# An antibody Fv against a Vibrio DUF3990 domain-containing protein

The binder covered a largely acidic surface of its target, a DUF3990 domain-containing protein from Vibrio. A glutamate-rich helix and the loop after it lay at the center, flanked by a tryptophan on one side and a patch of aromatic residues and threonines on the other.

Target sequence: MSKIFYHGSDDYLPPGTKLRNCVDYEGKWGAAGFYRGLEYHRPNKFTAHKDSVFLVKELEDLEYAGGGEEYTFLVVPKGDVTKHDMYWSTKVTELMDSGFCVESDVVKEAALKYWSGEASEAPAWEYMCKEAIVLRVFDWDVDSSLIKDARTVLEQKKILRREQTLCPS

Starting design: VH: QVQLLQSGAELVRPGSSVKISCKASGYDSNYRSLHWVKQRPGQGLEWIGQINPKNGFKHYNGNFRDKATLTADKSSSTAYMHLSSLTSEDSAVYFCARGYRRRRNFKYWGQGTLVTVSA VL: DIQMTQSPASLSVSVGETVTITCRASENINNKLIWYQQKQGKSPQLLVYAASKLADGVPSRFSGSGSGTQYSLKINSLQSEDFGSYYCQHKGIFRATFGAGTKLEIK

A model of the two together, with the target as the first chain:
Amino acid sequence: MSKIFYHGSDDYLPPGTKLRNCVDYEGKWGAAGFYRGLEYHRPNKFTAHKDSVFLVKELEDLEYAGGGEEYTFLVVPKGDVTKHDMYWSTKVTELMDSGFCVESDVVKEAALKYWSGEASEAPAWEYMCKEAIVLRVFDWDVDSSLIKDARTVLEQKKILRREQTLCPS
Amino acid sequence: QVQLLQSGAELVRPGSSVKISCKASGYDSNYRSLHWVKQRPGQGLEWIGQINPKNGFKHYNGNFRDKATLTADKSSSTAYMHLSSLTSEDSAVYFCARGYRRRRNFKYWGQGTLVTVSA
Amino acid sequence: DIQMTQSPASLSVSVGETVTITCRASENINNKLIWYQQKQGKSPQLLVYAASKLADGVPSRFSGSGSGTQYSLKINSLQSEDFGSYYCQHKGIFRATFGAGTKLEIK
């Protein structure tokens, strides 16, 4: 069963739309420190940022994914998905803005942590794939209420599960 | 409905520091970065920076990078701004602000905190 | 950083007139342009986002337009409650820039 993710866009995307490298990523981000630093150190097995669709699992993480802000979509990735903590892309940007060259050990270390999927203390996960399918637009009145209700039910289940695992005696 | 409540007015000496707070309350499934804005008397609005309370990511206007330090306490839904090495140019009203849902515009604003730097 | 040039700095007009305030960005901001109204002694209030979309509760006499580097806020049939200061803003993901503001005074 495919997992559902979120994708932001300034344009409305009908259900069934195939998301690919459909935004001018290179034009928008090609000079940015994170792009230059991450791409310089990208291991061969990973798809380049310019050829990827960027998704998140938590709505709160869309803020950093750089997508459009007008619409939020529920999407399903097609094919392989890799997971990366945007803390490290932010670190690469910070280092390069401070004057470190892309070849430096400190930039390389941060870039490789990004590609390896290493978690920081408070990770902001982004997910990369080559293609995703739009399921529908996110309805902020209905869907956010459903997410909140689901989080409440999961918390109650954790409490009950904790009580059930205590040894009776 | 989000409400942003800021700490009270501050009267401080040059060279000192101040820490002001912004507490979010109300029902909100939309956790977004909190922004800080400066307005000197009779002057315009100046963006200071933003902090995401979920992960602590911070971004600053370059003019404030050595002046302001942003922190947040997720458990209390409170963000803080520390201003250091105060001068008379730091006398201003400071607002916190945030967006609604995914929008980056500032829909919600705090009431403002007046900081007066006086010898 | 993107710079926002807002004009005019002040404007004196009569109730019922039409006002246009302009904002120029130093580079294409792809309609990531916001307008705020601020009355004396109060916090700013959102008027327009995404260059042309009215915030909830904003009267239809306000309209935003523009694209690329050139943007405008238009107020048709000015009312007495419309005086105050107006600010444009570009807000990207990691940065925000306000215009210098326009003070709207009733003649």
């Amino acid at each position: 069963m495919s997992k559902i993710f979120y994708h932001g866009s300034d344009d409305y995307l009908p259900p069934g739309t195939k998301l690919r490298n459909c935004v001018d990523y290179e034009g928008k981000w090609g000079a940015a420190g994170f792009y230059r630093g991450l791409e310089y150190h990208r291991p061969n097995k990973f798809t380049a940022h310019k050829d990827s669709v960027f998704l998140v699992k938590e709505l709160e993480d869309l803020e950093y994914a750089g997508g459009g802000e007008e619409y939020t979509f529920l999407v399903v990735p097609k094919g392989d998905v890799t997971k990366h903590d945007m803390y490290w892309s932010t670190k690469v940007t910070e280092l390069m803005d401070s004057g470190f060259c892309v070849e430096s050990d400190v930039v390389k270390e941060a870039a490789l942590k990004y590609w390896s999927g290493e978690a920081s203390e408070a990770p902001a996960w982004e997910y990369m794939c080559k293609e995703a399918i739009v399921l529908r637009v996110f309805d902020w009145d209905v869907d956010s209420s459903l997410i909140k209700d689901a989080r409440t039910v999961l918390e109650q289940k954790k409490i009950l599960r904790r009580e059930q695992t205590l040894c009776p005696s | 409905q989000v409400q942003l409540l800021q700490s009270g007015a501050e009267l401080v000496r040059p060279g000192s520091s101040v820490k002001i707070s912004c507490k979010a309350s109300g029902y909100d499934s939309n956790y977004r970065s909190l922004h800080w804005v400066k307005q000197r008397p009779g002057q315009g609005l100046e963006w200071i920076g933003q902090i995401n309370p979920k992960n602590g990511f911070k971004h600053y206007n370059g003019n404030f990078r050595d002046k302001a330090t942003l922190t947040a306490d997720k458990s209390s839904s409170t963000a803080y701004m520390h201003l250091s090495s105060l001068t008379s140019e730091d006398s201003a009203v400071y607002f916190c602000a945030r967006g609604y849902r995914r929008r980056r515009n500032f829909k919600y604003w705090g009431q403002g905190t007046l900081v007066t730097v006086s010898a | 950083d993107i710079q926002m040039t807002q004009s005019p700095a002040s404007l004196s007009v009569s109730v019922g007139e039409t006002v246009t305030i302009t904002c120029r960005a130093s580079e294409n901001i792809n309609n990531k342009l916001i307008w705020y109204q601020q009355k004396q002694g109060k916090s700013p209030q959102l008027l327009v986002y995404a260059a042309s979309k009215l915030a909830d509760g904003v009267p239809s006499r306000f309209s935003g337009s523009g694209s690329g580097t050139q943007y405008s806020l238009k107020i048709n049939s000015l009312q007495s409650e419309d005086f105050g200061s107006y600010y444009c803003q570009h807000k990207g993901i990691f940065r925000a820039t306000f215009g210098a503001g326009t003070k709207l005074e009733i003649k």

Binder residues are labelled heavy or light, and unlabelled residues belong to the target. Numbering runs sequentially along each chain. All structures and outcomes were computed rather than measured, so real binding may differ. Each mutant was built on, and compared with, the working design, meaning the best one so far.

## 1. Heavy R102→N and light F94→R

Heavy R102, in CDR-H3, lay against L62, E69, T72 and W140, while light F94, in CDR-L3, touched Y64. According to the model, the substitutions likely enhanced binding, and both entered the working design.

The smaller heavy N102 kept contact with L62 and W140 and a hydrogen bond to T72. Light R94 reached beyond Y64 to F34 and T93 and hydrogen-bonded to S89. That wider reach may have helped, though neither substitution was tested alone.

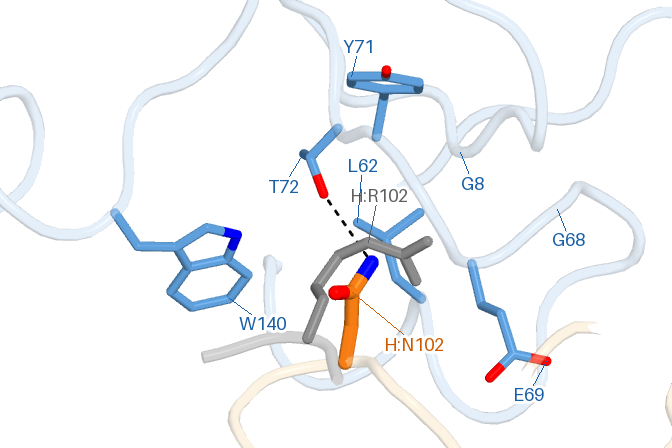
Heavy R102→N, with the old side chain gray, the new one orange, and target residues including L62, T72 and W140 blue. These views use one predicted model apiece and draw its polar contacts as dashes; the text counts only contacts that most of the models share.

## 2. Heavy R32→Y and light K32→R

Heavy R32, in CDR-H1, grazed E60, E63 and W140. Light K32, in CDR-L1, formed salt bridges with D10 and E69. The mutant fell far short of the working design in predicted binding.

The binder shifted, with both new side chains only brushing the target. Light R32 lost both salt bridges despite keeping its charge, which suggests that geometry mattered too.

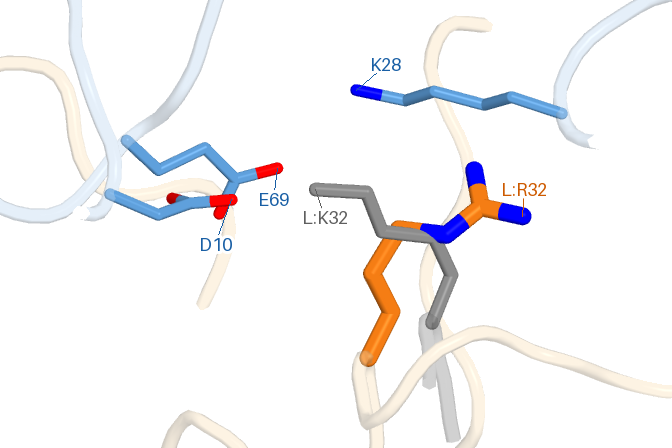
Light K32→R with target D10, K28 and E69.

## 3. Heavy S33→Y and heavy R104→K

Heavy S33 hydrogen-bonded to E63 through both backbone and side chain. Heavy R104 paired with E69 and bonded to the backbone of E63 and A65. In predicted binding, the advantage went to the working design by a wide margin.

The mutant could not be placed reliably. Tyrosine may have been too bulky for the serine's space, and lysine offers fewer hydrogen-bond donors than arginine.

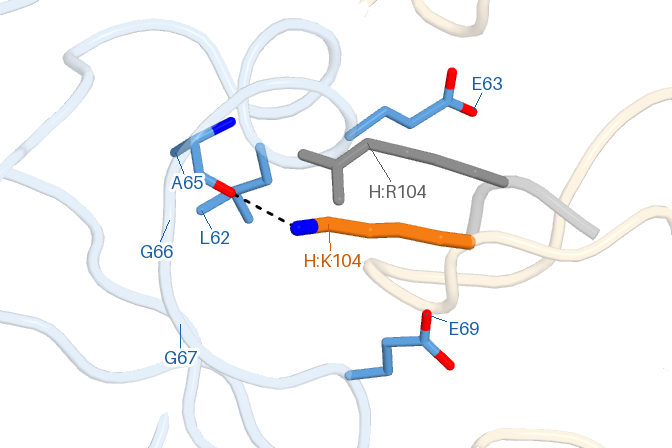
Heavy R104→K with target E63, A65 and E69.

## 4. Heavy Q50→Y and heavy R101→M

Heavy Q50, in CDR-H2, hydrogen-bonded to Y64, while heavy R101 rested on W140 and formed a salt bridge with D141. The substitutions were expected to weaken binding.

Heavy Y50 still touched Y64 and heavy M101 touched W140, but both polar links vanished, as did the bond from heavy N52 to E63. Packing apparently did not make up for the disturbed polar network.

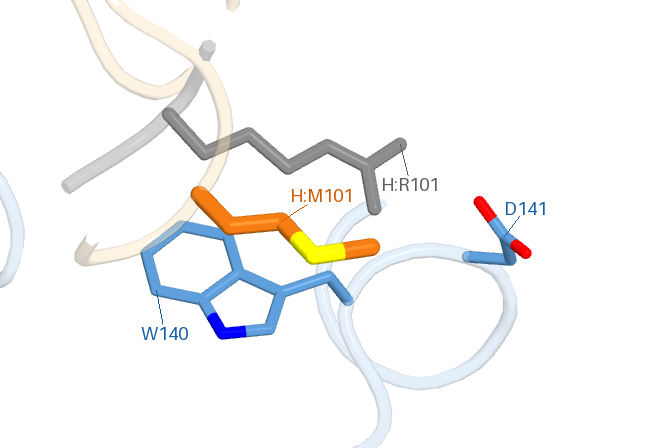
Heavy R101→M with target W140 and D141.

## 5. Heavy S33→R and heavy N102→L

Heavy S33 held E63, and heavy N102 sat against L62 and W140 while bonding to T72. By the model's account, the pair likely diminished binding greatly.

No dependable binding arrangement emerged. Arginine complements glutamate in charge but may not have fitted here, and a leucine side chain cannot hydrogen-bond to T72.

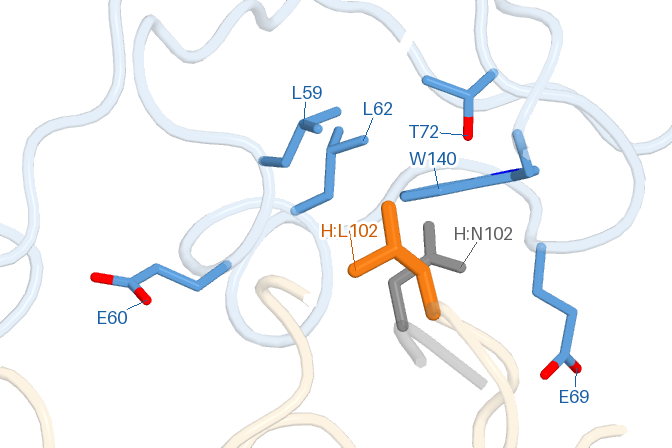
Heavy N102→L with target L62, T72 and W140.

## 6. Heavy R103→Y and light R94→N

Heavy R103 formed a salt bridge with E70, and light R94 spanned F34, Y64, S89 and T93. The binder carrying these substitutions was predicted to underperform the working design.

Heavy Y103 leaned on E69 and E70 without offsetting their charge, and light N94 scarcely reached Y64. Lost charge pairing and shorter reach were both plausible costs.

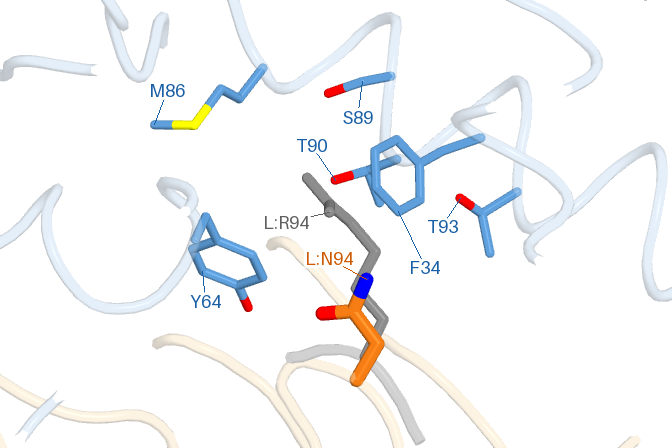
Light R94→N with target F34, Y64, S89 and T93.

## 7. Heavy N52→D and heavy R103→Y

Heavy N52, in CDR-H2, hydrogen-bonded to E63 and touched Y64, while heavy R103 paired with E70. The computed binding comparison favored the working design.

Heavy D52 bonded to Y64 instead of E63, and heavy Y103 bonded to the backbone of E70. Both substitutions made the binder less positive, probably a poor match for this acidic surface.

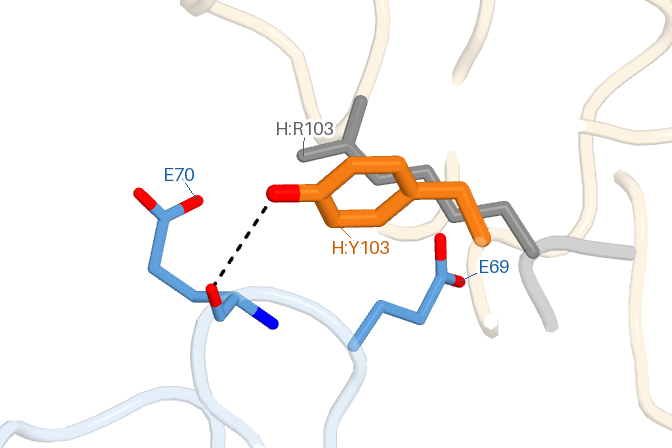
Heavy R103→Y with target E69 and E70.

## 8. Heavy F57→Y and heavy R101→G

Heavy F57, in CDR-H2, nestled among Y64, M86, Y87, T90 and A124, and heavy R101 engaged W140 and D141. The substitutions were expected to improve binding, and both joined the working design.

Heavy Y57 packed less widely but hydrogen-bonded to T90. Heavy G101 gave up the D141 salt bridge, while heavy Y31 gained contact with L59 and W140 and heavy R32 paired with E63. The new hydroxyl may have helped, or removing the arginine may have let CDR-H1 settle closer.

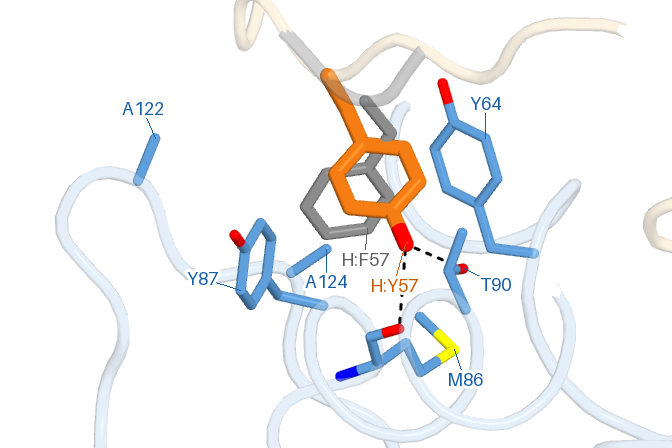
Heavy F57→Y with target Y64, Y87 and T90, the old binder laid onto the new pose.

## 9. Heavy N55→R and light R94→Y

Heavy N55 hydrogen-bonded to D61 and the backbone of E60. Light R94 now touched F34 and T93 and bonded to S89, T90 and the backbone of Y64. The model indicated that the pair likely had little effect on binding, and the working design stayed unchanged.

Heavy R55 formed a salt bridge with D61, and light Y94 lay against F34, Y64, T90 and T93. These gains may have roughly balanced the lost hydrogen bonds.

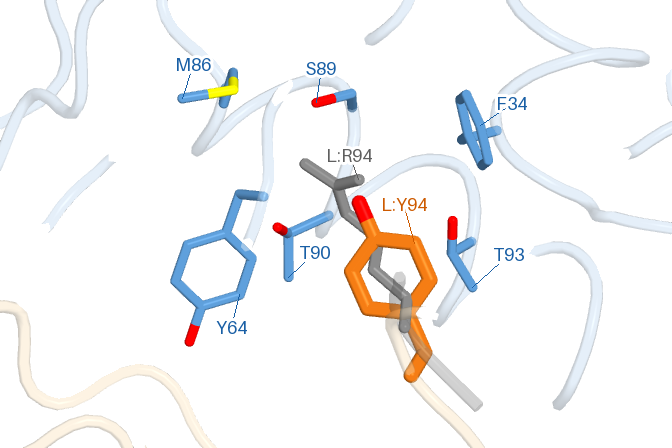
Light R94→Y with target F34, Y64, T90 and T93.

## 10. Heavy N52→D and heavy N105→S

Heavy N52 bonded to E63 and the backbone of E60, whereas heavy N105, in CDR-H3, only skimmed E69. The mutant trailed the working design in modelled binding.

Heavy D52 again turned to Y64, and heavy S105 made no lasting contact. Aspartate lacks asparagine's side-chain donor and brings negative charge near E60 and E63, a likely liability in both mutants that carried it.

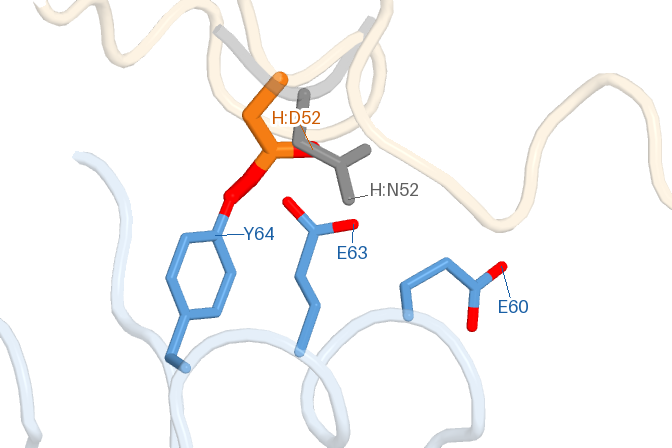
Heavy N52→D with target E60, E63 and Y64.

## 11. Light N28→Y and light R95→I

Light N28, in CDR-L1, made glancing contact with G27 and G30, and light R95, in CDR-L3, formed a salt bridge with D97. The predicted binding advantage lay with the working design.

Light Y28 merely brushed K28, and light I95 found no steady partner. Heavy Y57 and heavy H59 also lost T90, so the D97 salt bridge may have steadied this edge of the interface.

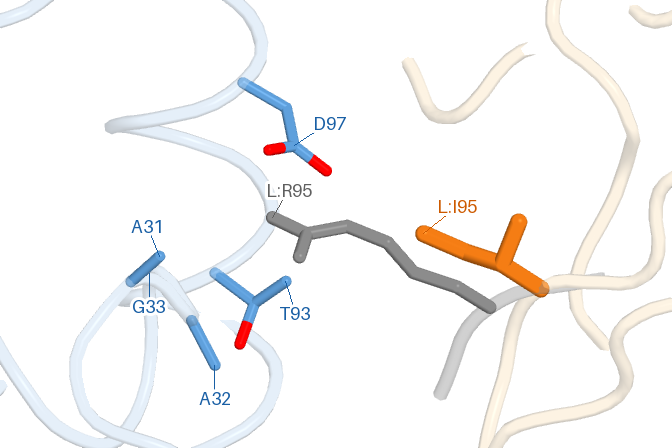
Light R95→I with target T93 and D97.

## 12. Heavy Y31→R and heavy S33→K

Heavy Y31 rested against L59, W140 and S144, while heavy S33 hydrogen-bonded to E63 and Y64. The substitutions were expected to weaken binding severely.

The binder's position was too uncertain to read contacts from. This had now happened with tyrosine, arginine and lysine replacing heavy S33, suggesting a size limit, although each came with another substitution.

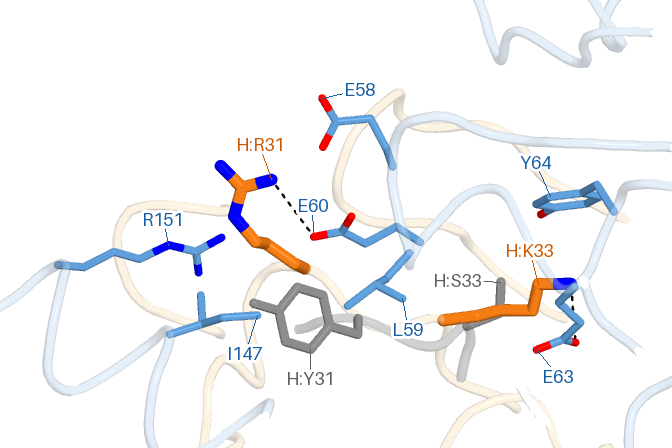
Heavy Y31→R and heavy S33→K with target L59, E60, E63 and Y64.

## 13. Heavy R32→P and light K53→R

Heavy R32 formed a salt bridge with E63, and light K53, in CDR-L2, lay just within reach of D10 and E70. From what the model said, the pair likely diminished binding sharply.

Light R53 gained a salt bridge with E70, but heavy P32 lost the one with E63 and the binder shifted. Proline restricts the backbone and may have distorted CDR-H1.

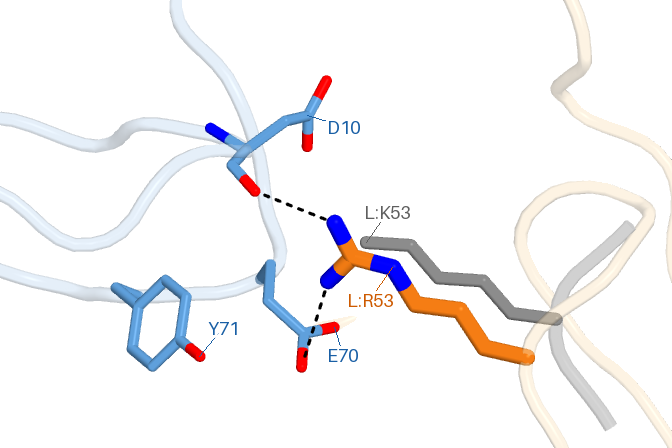
Light K53→R with target D10, E70 and Y71.

## 14. Heavy Y31→G and heavy R32→I

Heavy Y31 covered L59, W140 and S144, next to the pairing of heavy R32 with E63. The mutant was predicted to bind far less well than the working design.

Heavy G31 lost steady contact, and heavy I32 touched W140 instead of E63. CDR-H2 also lost hydrogen bonds, so removing the ring and the charge probably unsettled the neighboring loop.

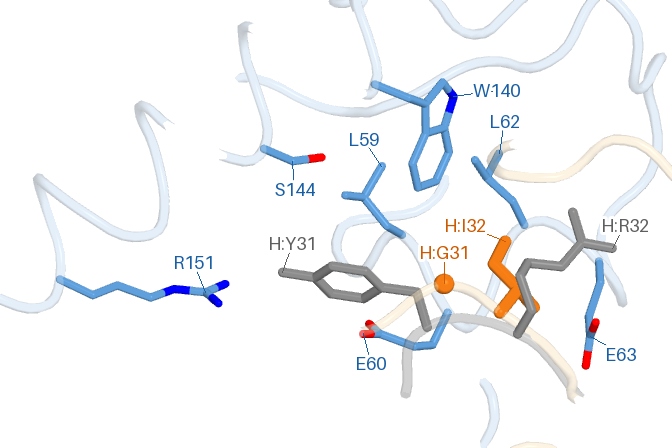
Heavy Y31→G and heavy R32→I with target L59, E63, W140 and S144.

## 15. Heavy Y100→F and heavy R104→H

In CDR-H3, heavy Y100 lay against W140 and hydrogen-bonded to D141. Heavy R104 paired with E69 and bonded to the backbone of A65 and G67. On computed binding, the working design came out ahead.

Heavy F100 kept its packing but lost the D141 bond. Heavy H104 kept a backbone hydrogen bond to E69 but lost the salt bridge and the links to A65 and G67. Either loss of polar contacts could explain the decline.

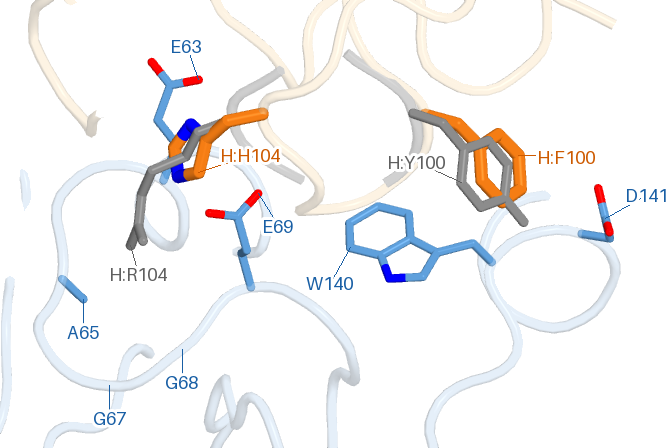
Heavy Y100→F and heavy R104→H with target A65, E69, W140 and D141.

## 16. Heavy R104→K and light R94→K

Heavy R104 gripped the loop around E69, and light R94 occupied the patch around F34 and T90. The two lysines were expected to weaken binding greatly.

Heavy K104 still touched E69 but formed no salt bridge, and light K94 had no stable contact. Charge was unchanged, which points to arginine's longer reach and flat, hydrogen-bonding tip as the missing features.

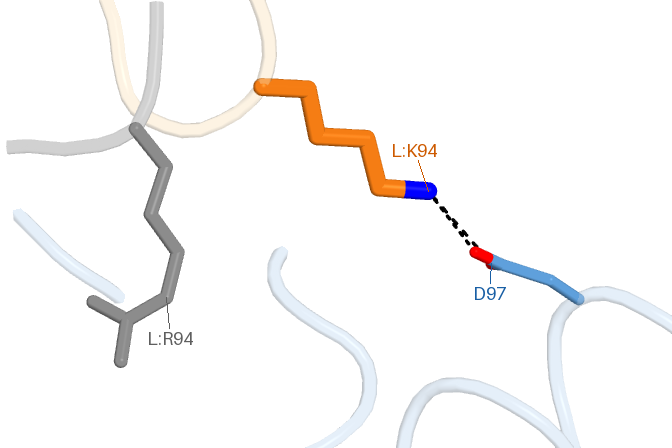
Light R94→K with target D97, the old binder laid onto the new pose.

## 17. Heavy N52→H and light R94→Y

Heavy N52 bonded to E63 and the backbone of E60, while light R94 contacted F34, Y64, S89, T90 and T93. In the model's estimate, the pair likely enhanced binding, and both were kept.

Heavy H52 preserved the E60 backbone bond and laid its ring against E60, E63 and Y64. Light Y94 packed as in mutant 9. Because that mutant only tied, histidine may have supplied the gain, though heavy N55→R could have masked a benefit from the tyrosine.

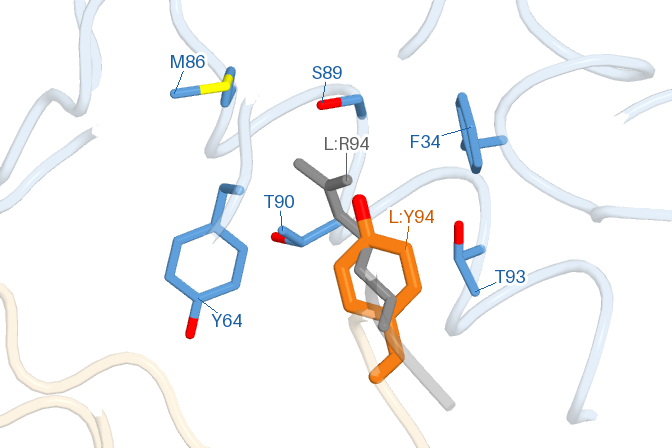
Light R94→Y with target F34, Y64, T90 and T93.

## The resulting design

Mutant 17 was the best overall, with a confidently modelled interface and far better predicted binding than the start. It carried heavy N52→H, heavy F57→Y, heavy R101→G, heavy R102→N and light F94→Y, the last by way of arginine.

Final design: VH: QVQLLQSGAELVRPGSSVKISCKASGYDSNYRSLHWVKQRPGQGLEWIGQIHPKNGYKHYNGNFRDKATLTADKSSSTAYMHLSSLTSEDSAVYFCARGYGNRRNFKYWGQGTLVTVSA VL: DIQMTQSPASLSVSVGETVTITCRASENINNKLIWYQQKQGKSPQLLVYAASKLADGVPSRFSGSGSGTQYSLKINSLQSEDFGSYYCQHKGIYRATFGAGTKLEIK

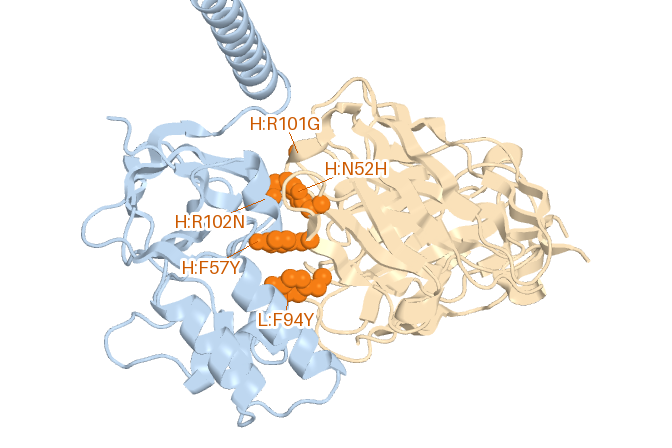
The whole final complex, with the target pale blue, the binder pale orange and side chains that differ from the start as orange spheres.

## What this target wants from a binder

The predictions favored precisely placed positive charge: heavy R104 and light K32 at E69, heavy R103 at E70, and light R95 at D97. Net charge was a poor guide, since the best design had shed two arginines and mutants with lysine–arginine exchanges fared badly.

Along the helix bearing E60, E63 and Y64, they favored an aromatic heavy Y31, arginine at heavy 32, a small hydrogen-bonding heavy S33, and a ring that can donate a hydrogen bond at heavy 52. Near W140, they favored the hydroxyl-bearing heavy Y100 beside compact heavy G101 and heavy N102. Around Y64 and T90, tyrosine suited heavy 57, and either tyrosine or arginine gave the broad contact that suited light 94.

Because substitutions came in pairs, these single-position preferences remain inferences. With that caution, the predictions argued against bulk at heavy 33, replacing heavy R32 or heavy R104, negative charge at heavy 52, and asparagine or lysine at light 94.